The target is an ATP cone domain-containing protein from Clostridium.

Target sequence: MKVKKRDSRLQEFNLDKIKRTICNASDDIREPMTEGDLNFISDDIEEKVMKRFKDLVLSTELRKIIIETLNELGFRSVSESYENAGKLEEVNE

Starting nanobody, numbered sequentially along the chain: QVQLVESGGGSVQAGGSLRLSCAASGSIFSIKMMGWYRQAPGKQRELVAAIKSSGGTWYADFVKGRFTISRDNAKNTVYLQMNSLKPEDTAVYYCKAVVNLEDGYDLPLAYWGQGTQVTVSS

Structure prediction before any mutation:
Amino acid sequence: MKVKKRDSRLQEFNLDKIKRTICNASDDIREPMTEGDLNFISDDIEEKVMKRFKDLVLSTELRKIIIETLNELGFRSVSESYENAGKLEEVNE
Amino acid sequence: QVQLVESGGGSVQAGGSLRLSCAASGSIFSIKMMGWYRQAPGKQRELVAAIKSSGGTWYADFVKGRFTISRDNAKNTVYLQMNSLKPEDTAVYYCKAVVNLEDGYDLPLAYWGQGTQVTVSS
């Protein structure tokens, strides 16, 4: 599975990178997540990605899945933190 | 509003079994997920098991097939069957539910129970 960035670069789909990004968003609002939470969230994200896409997911679609998963699993504050950080990255991309 | 009520905790000897229940009540349109967390004294709270509305389950590695999560959709109740209990399983067990309220919101909210004590003696 590859991730296609907005600038058309291809990156390997990497759950550890996704976990670190979620962890950073959680830390930014001082709402720490357990290791179990991160593993549960990342497993659910991977399941959605593998069901909806074959070989390629757009970074914009991956971002939507991350937000969706965080909301569905009750991490709404972390989801908002992640979303706000992504708006900053959009400007810098 | 949503309330979660845990039951089924108590004291057992190592190797014994307990069944925890958590009933959700209130203005519930749908439940997205229910799960069990535990917290031992001096330790961080940790996720034990979860069940999604789809029926998909997730277990922490330390469970090693000893616990089974299940749900009764008609009662909005989740269960944790705990077998082969070890002293290391001693903790307060908390129920979590992620719920869409009946007022039609698309943003699920997390609710927590008060916790039920599980004590496993050697």

All structures and changes in binding described here are computed predictions, not measurements.

What does K52Q+P108T+L109G do to the starting design? Binder K52, in CDR2, forms salt bridges with target D44 and E47, while P108 and L109, in CDR3, graze target N71 and R76, respectively.

Prediction: The variant is predicted to bind worse and is set aside. It has no reliable modelled pose. Removing a positive charge beside two acidic residues is a plausible cause, though the CDR3 substitutions may contribute.

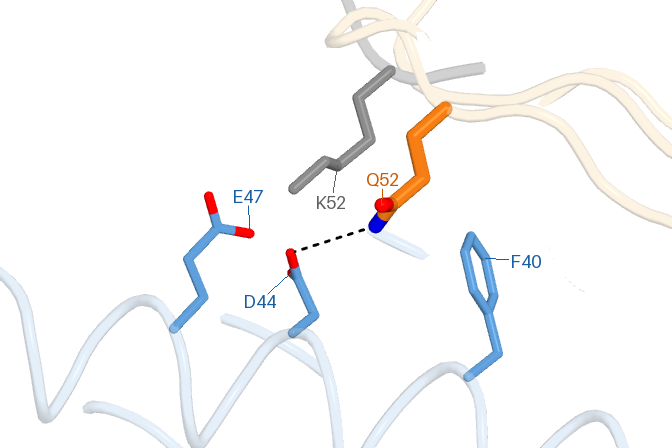
K52Q beside target F40, D44 and E47, with the old side chain gray, the new one orange and target residues blue. The close-ups each come from a single predicted structure, whose polar contacts are dashed; the text counts only contacts that most of the models share.

How does W58L+L107F+P108E fare? In CDR2, binder W58 lies against target G36, N39 and F40 and hydrogen-bonds to D43. In CDR3, L107 brushes target R76, and P108 target N71.

Prediction: Predicted affinity is lower, so the starting sequence remains the working design. The variant's placement is uncertain. Leucine may cover the target helix less well than an aromatic ring, but its effect is not isolated.

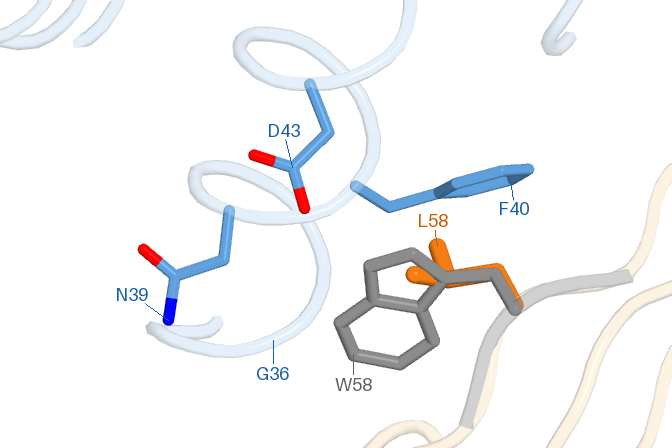
W58L overlaid on the earlier pose, with target G36, N39, F40 and D43.

What follows from Y105S, at a CDR3 position with no lasting target contact?

Prediction: The substitution is predicted to be strongly advantageous and enters the working design. Serine makes no lasting contact either, but binder L107 now rests against target N71, while framework Y37 stops packing against target D37. A small polar residue may let the loop settle differently, an indirect effect that the contacts only suggest.

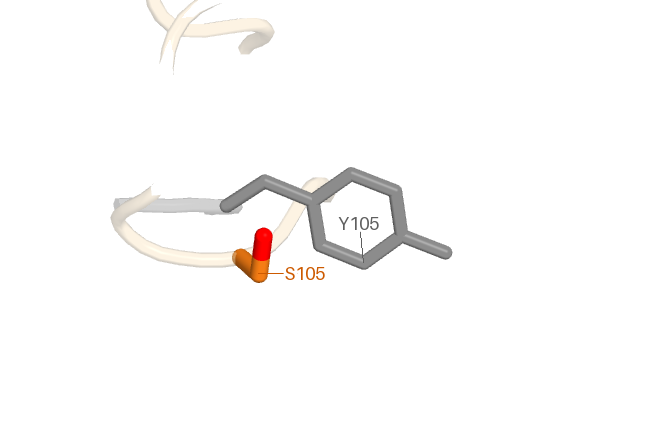
Y105S, with no target residue near enough to draw.

How does W58N+L107P+A110F compare? Binder W58 covers target G36, N39, F40 and D43, L107 meets target N71 and R76, and A110, in CDR3, skims target G74.

Prediction: It scores far below the working design and is dropped. No dependable pose emerges. Asparagine lacks the broad ring, proline constrains the backbone and phenylalanine adds bulk, so any of them could be responsible.

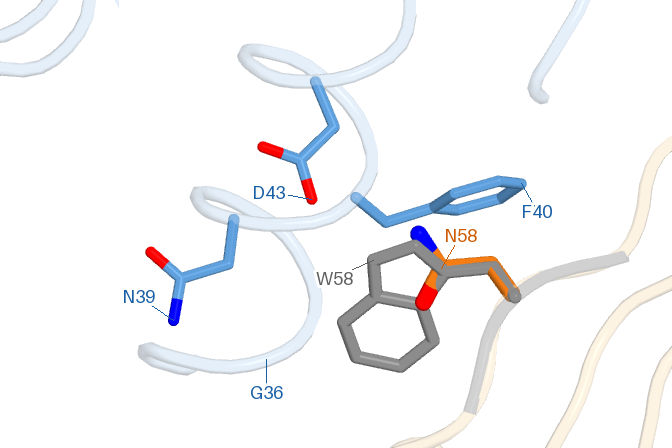
W58N overlaid on the earlier pose, near target G36, N39, F40 and D43.

What about V98L alone? Binder V98, in CDR3, sits against target L73 and G74, where a helix gives way to a loop.

Prediction: Leucine is predicted to be highly damaging, so valine stays. The complex cannot be modelled confidently. Both residues are hydrophobic, which suggests that shape matters here and the longer side chain does not fit.

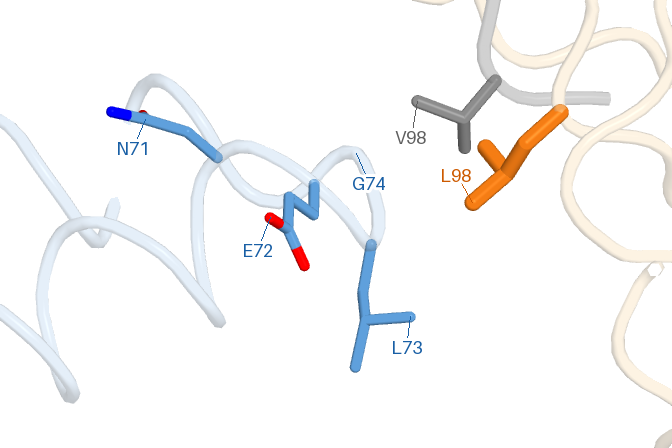
V98L with target N71, E72, L73 and G74.

What is the effect of A50M? The methyl group of binder A50, in CDR2, touches target F40.

Prediction: The variant is predicted to bind much worse and is discarded. Methionine still meets F40, and binder Y37 regains its packing against target D37, but M33, in CDR1, loses target L73. The extra bulk probably shifts how the nanobody sits.

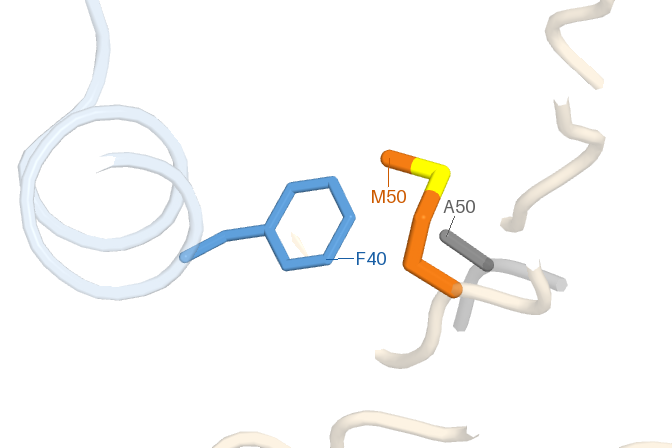
A50M beside target F40.

Does L109T change anything? In the working design, binder L109 leans on target R76.

Prediction: It is predicted to be neutral and is not adopted. Threonine only grazes R76, suggesting that leucine's packing there contributes little.

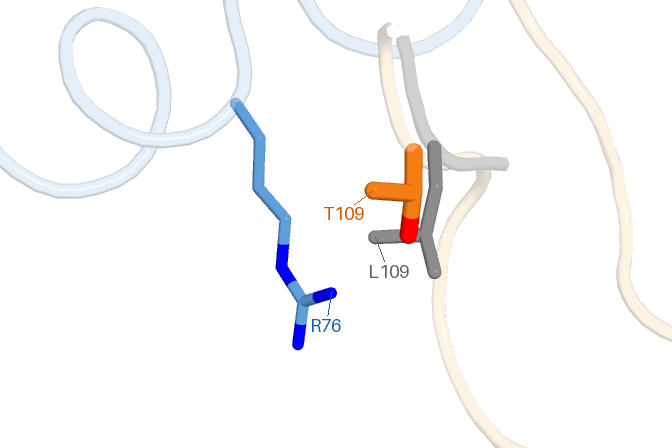
L109T beside target R76.

What happens with M33Y+K52R+W58N? Binder M33 touches target F40 and L73, K52 pairs with target D44 and E47, and W58 spans target G36, N39, F40 and D43.

Prediction: Predicted affinity is far lower, and the working design stands. Without a trustworthy pose, the cause is unclear. Arginine keeps the charge but alters its geometry, tyrosine may crowd a hydrophobic patch, and asparagine again removes the ring at 58.

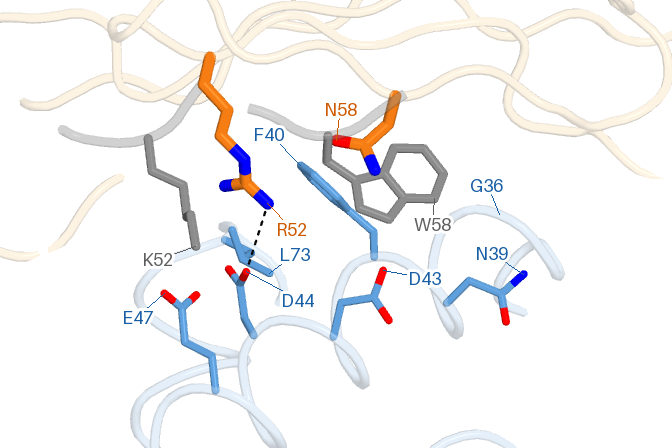
K52R+W58N with nearby target residues, including F40, D43, D44 and E47.

Where does S53G+S54N+W58F land? Neither CDR2 serine keeps contact with the target, whereas binder W58 lies along the helix bearing target F40 and hydrogen-bonds to D43.

Prediction: The variant is predicted to bind better and becomes the working design. F58 packs against target N39, F40 and D43, giving up G36 and the hydrogen bond. Binder K32, in CDR1, now reaches target E72, and binder K52 adds a contact with F40. An aromatic ring seems sufficient at 58, and glycine and asparagine may ease the CDR2 turn, but no single substitution can be credited.

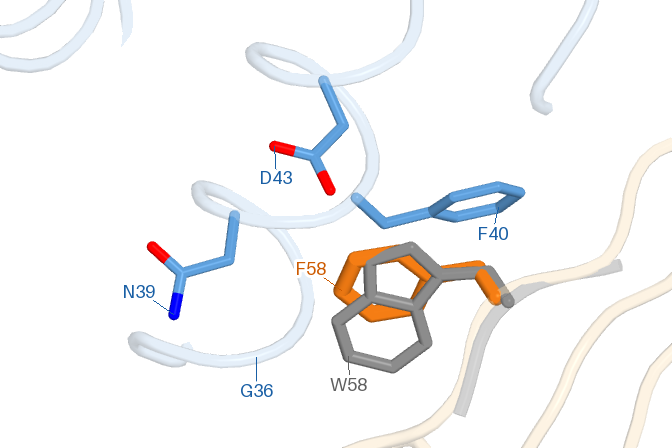
W58F with target G36, N39, F40 and D43.

How does L107V fare, given that binder L107 contacts target N71 and R76?

Prediction: It is predicted to be tolerated, with no clear gain, so leucine stays. The shorter valine keeps R76 but loses N71, a contact that therefore appears dispensable.

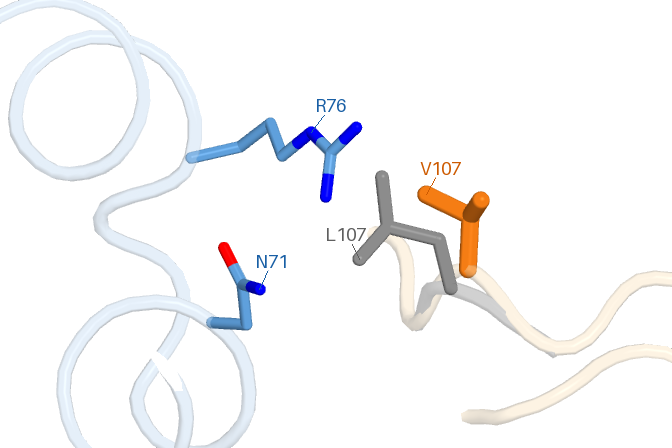
L107V with target N71 and R76.

What does V98L+A110S do? Binder V98 now nestles against target E72, L73 and G74, and A110 lightly touches G74.

Prediction: The pair is predicted to be strongly deleterious and is left behind. Its binding position is unresolved. Since V98L alone has a similar effect, leucine is the likelier cause.

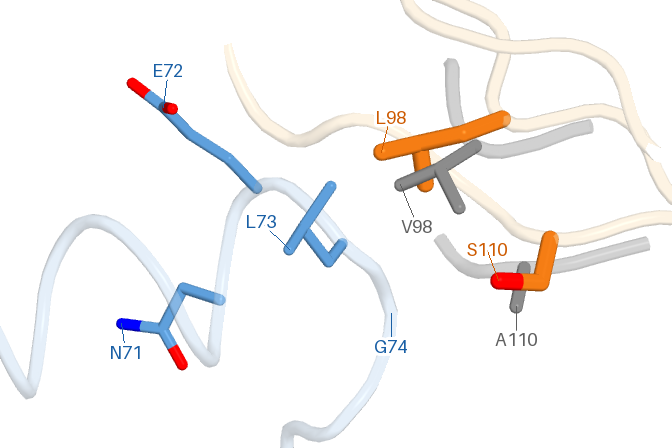
V98L+A110S with target N71, E72, L73 and G74.

What comes of K96I? Binder K96, in CDR3, hydrogen-bonds to the backbone of target L73.

Prediction: Predicted affinity is much lower, and lysine is retained. No convincing pose is found. Isoleucine's side chain cannot donate a hydrogen bond, so the variant probably loses an anchor at the helix end, where exposed carbonyls suit a positive charge.

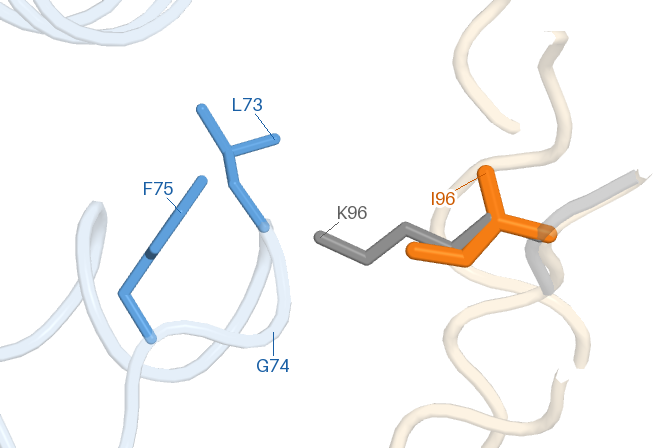
K96I overlaid on the earlier pose, with target L73, G74 and F75.

How does F58L+V98I+L109I compare? Binder F58 meets target N39, F40 and D43, V98 meets target E72, L73 and G74, and L109 brushes target R76.

Prediction: This variant scores far below the working design and is not kept. It cannot be placed reliably, although all three positions stay hydrophobic. Losing the ring at 58 and enlarging 98 both echo earlier setbacks, but their effects cannot be separated.

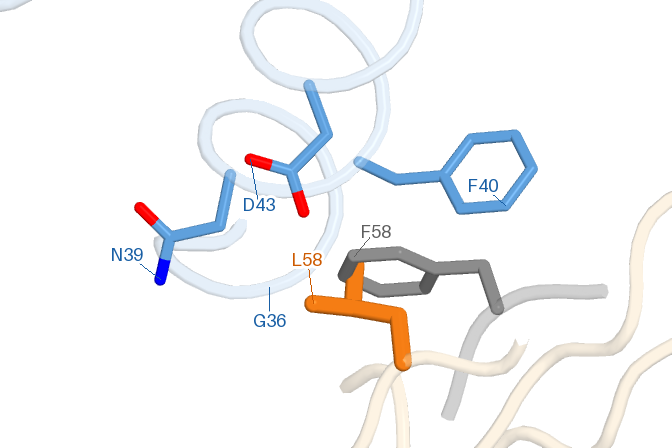
F58L with target G36, N39, F40 and D43.

What about L109D+A110E? Binder L109 and A110 make only glancing contact with target R76 and G74, respectively.

Prediction: Predicted affinity is about the same, and the working design is unchanged. D109 forms a salt bridge with R76 and E110 still just skims G74, while binder L107 loses target N71. The new charge pair may merely repay the cost of shedding water.

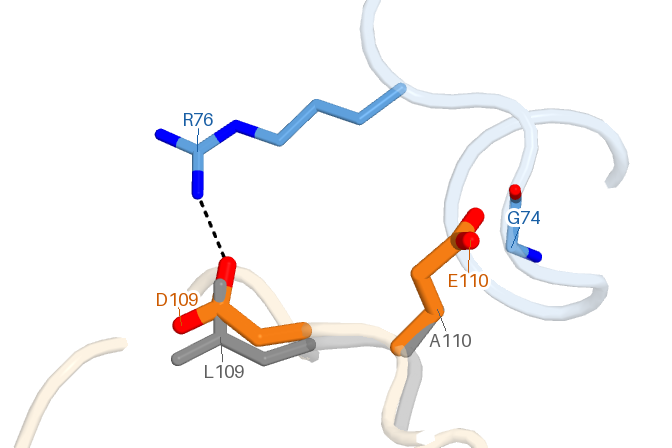
L109D+A110E with target G74 and R76.

What is the effect of D103G+A110E? In CDR3, binder D103 has no persistent target contact, and A110 grazes target G74.

Prediction: The pair is predicted to be beneficial and joins the working design. G103 has no persistent contact either, and E110 only grazes G74, so the contacts do not explain the gain. Glycine may relax the loop, but neither substitution is tested alone.

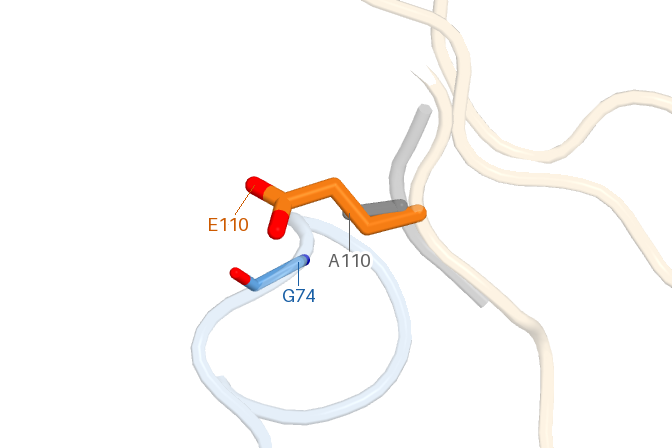
A110E beside target G74.

How does A50K+L107V fare? Binder A50 rests against target F40, and L107 against target N71 and R76.

Prediction: The variant is predicted to bind far worse and is rejected. Its pose is uncertain. Because L107V alone is tolerated in an earlier design, suspicion falls on lysine, which, like methionine, may be too long for the space beside F40 and also brings a charge.

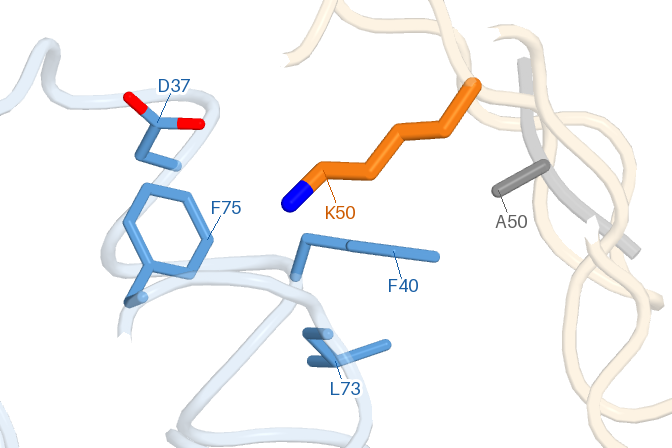
A50K with target D37, F40, L73 and F75.

The best design overall carries S53G+S54N+W58F+D103G+Y105S+A110E. It is predicted to bind far better than the start, with a confidently modelled interface.

Final sequence: QVQLVESGGGSVQAGGSLRLSCAASGSIFSIKMMGWYRQAPGKQRELVAAIKGNGGTFYADFVKGRFTISRDNAKNTVYLQMNSLKPEDTAVYYCKAVVNLEGGSDLPLEYWGQGTQVTVSS

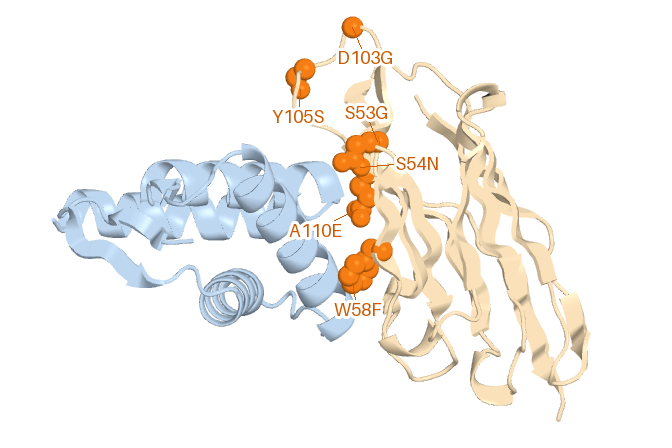
The final complex, with the target pale blue, the binder pale orange and side chains that differ from the start as orange spheres.

Against this target, the predictions favor a binder that surrounds target F40 with M33, framework L47, a small A50 and an aromatic residue at 58. They also favor lysine at binder 52, facing target D44 and E47, and at 96, bonding to the backbone of target L73, with a compact V98 alongside. Binder Y37 adds a hydrogen bond to target D37, though neither it nor L47 is varied here.

Binder positions 107 and 109 are more forgiving, and a salt bridge to target R76 brings no evident advantage. Each predicted gain includes a smaller residue at a loop position without lasting target contact, although only Y105S is isolated. The changes to avoid, by these predictions, are longer side chains at binder 50 or 98, loss of the hydrogen bond from K96 and, on the weaker evidence of combined substitutions, removal of the charge at 52 or the ring at 58.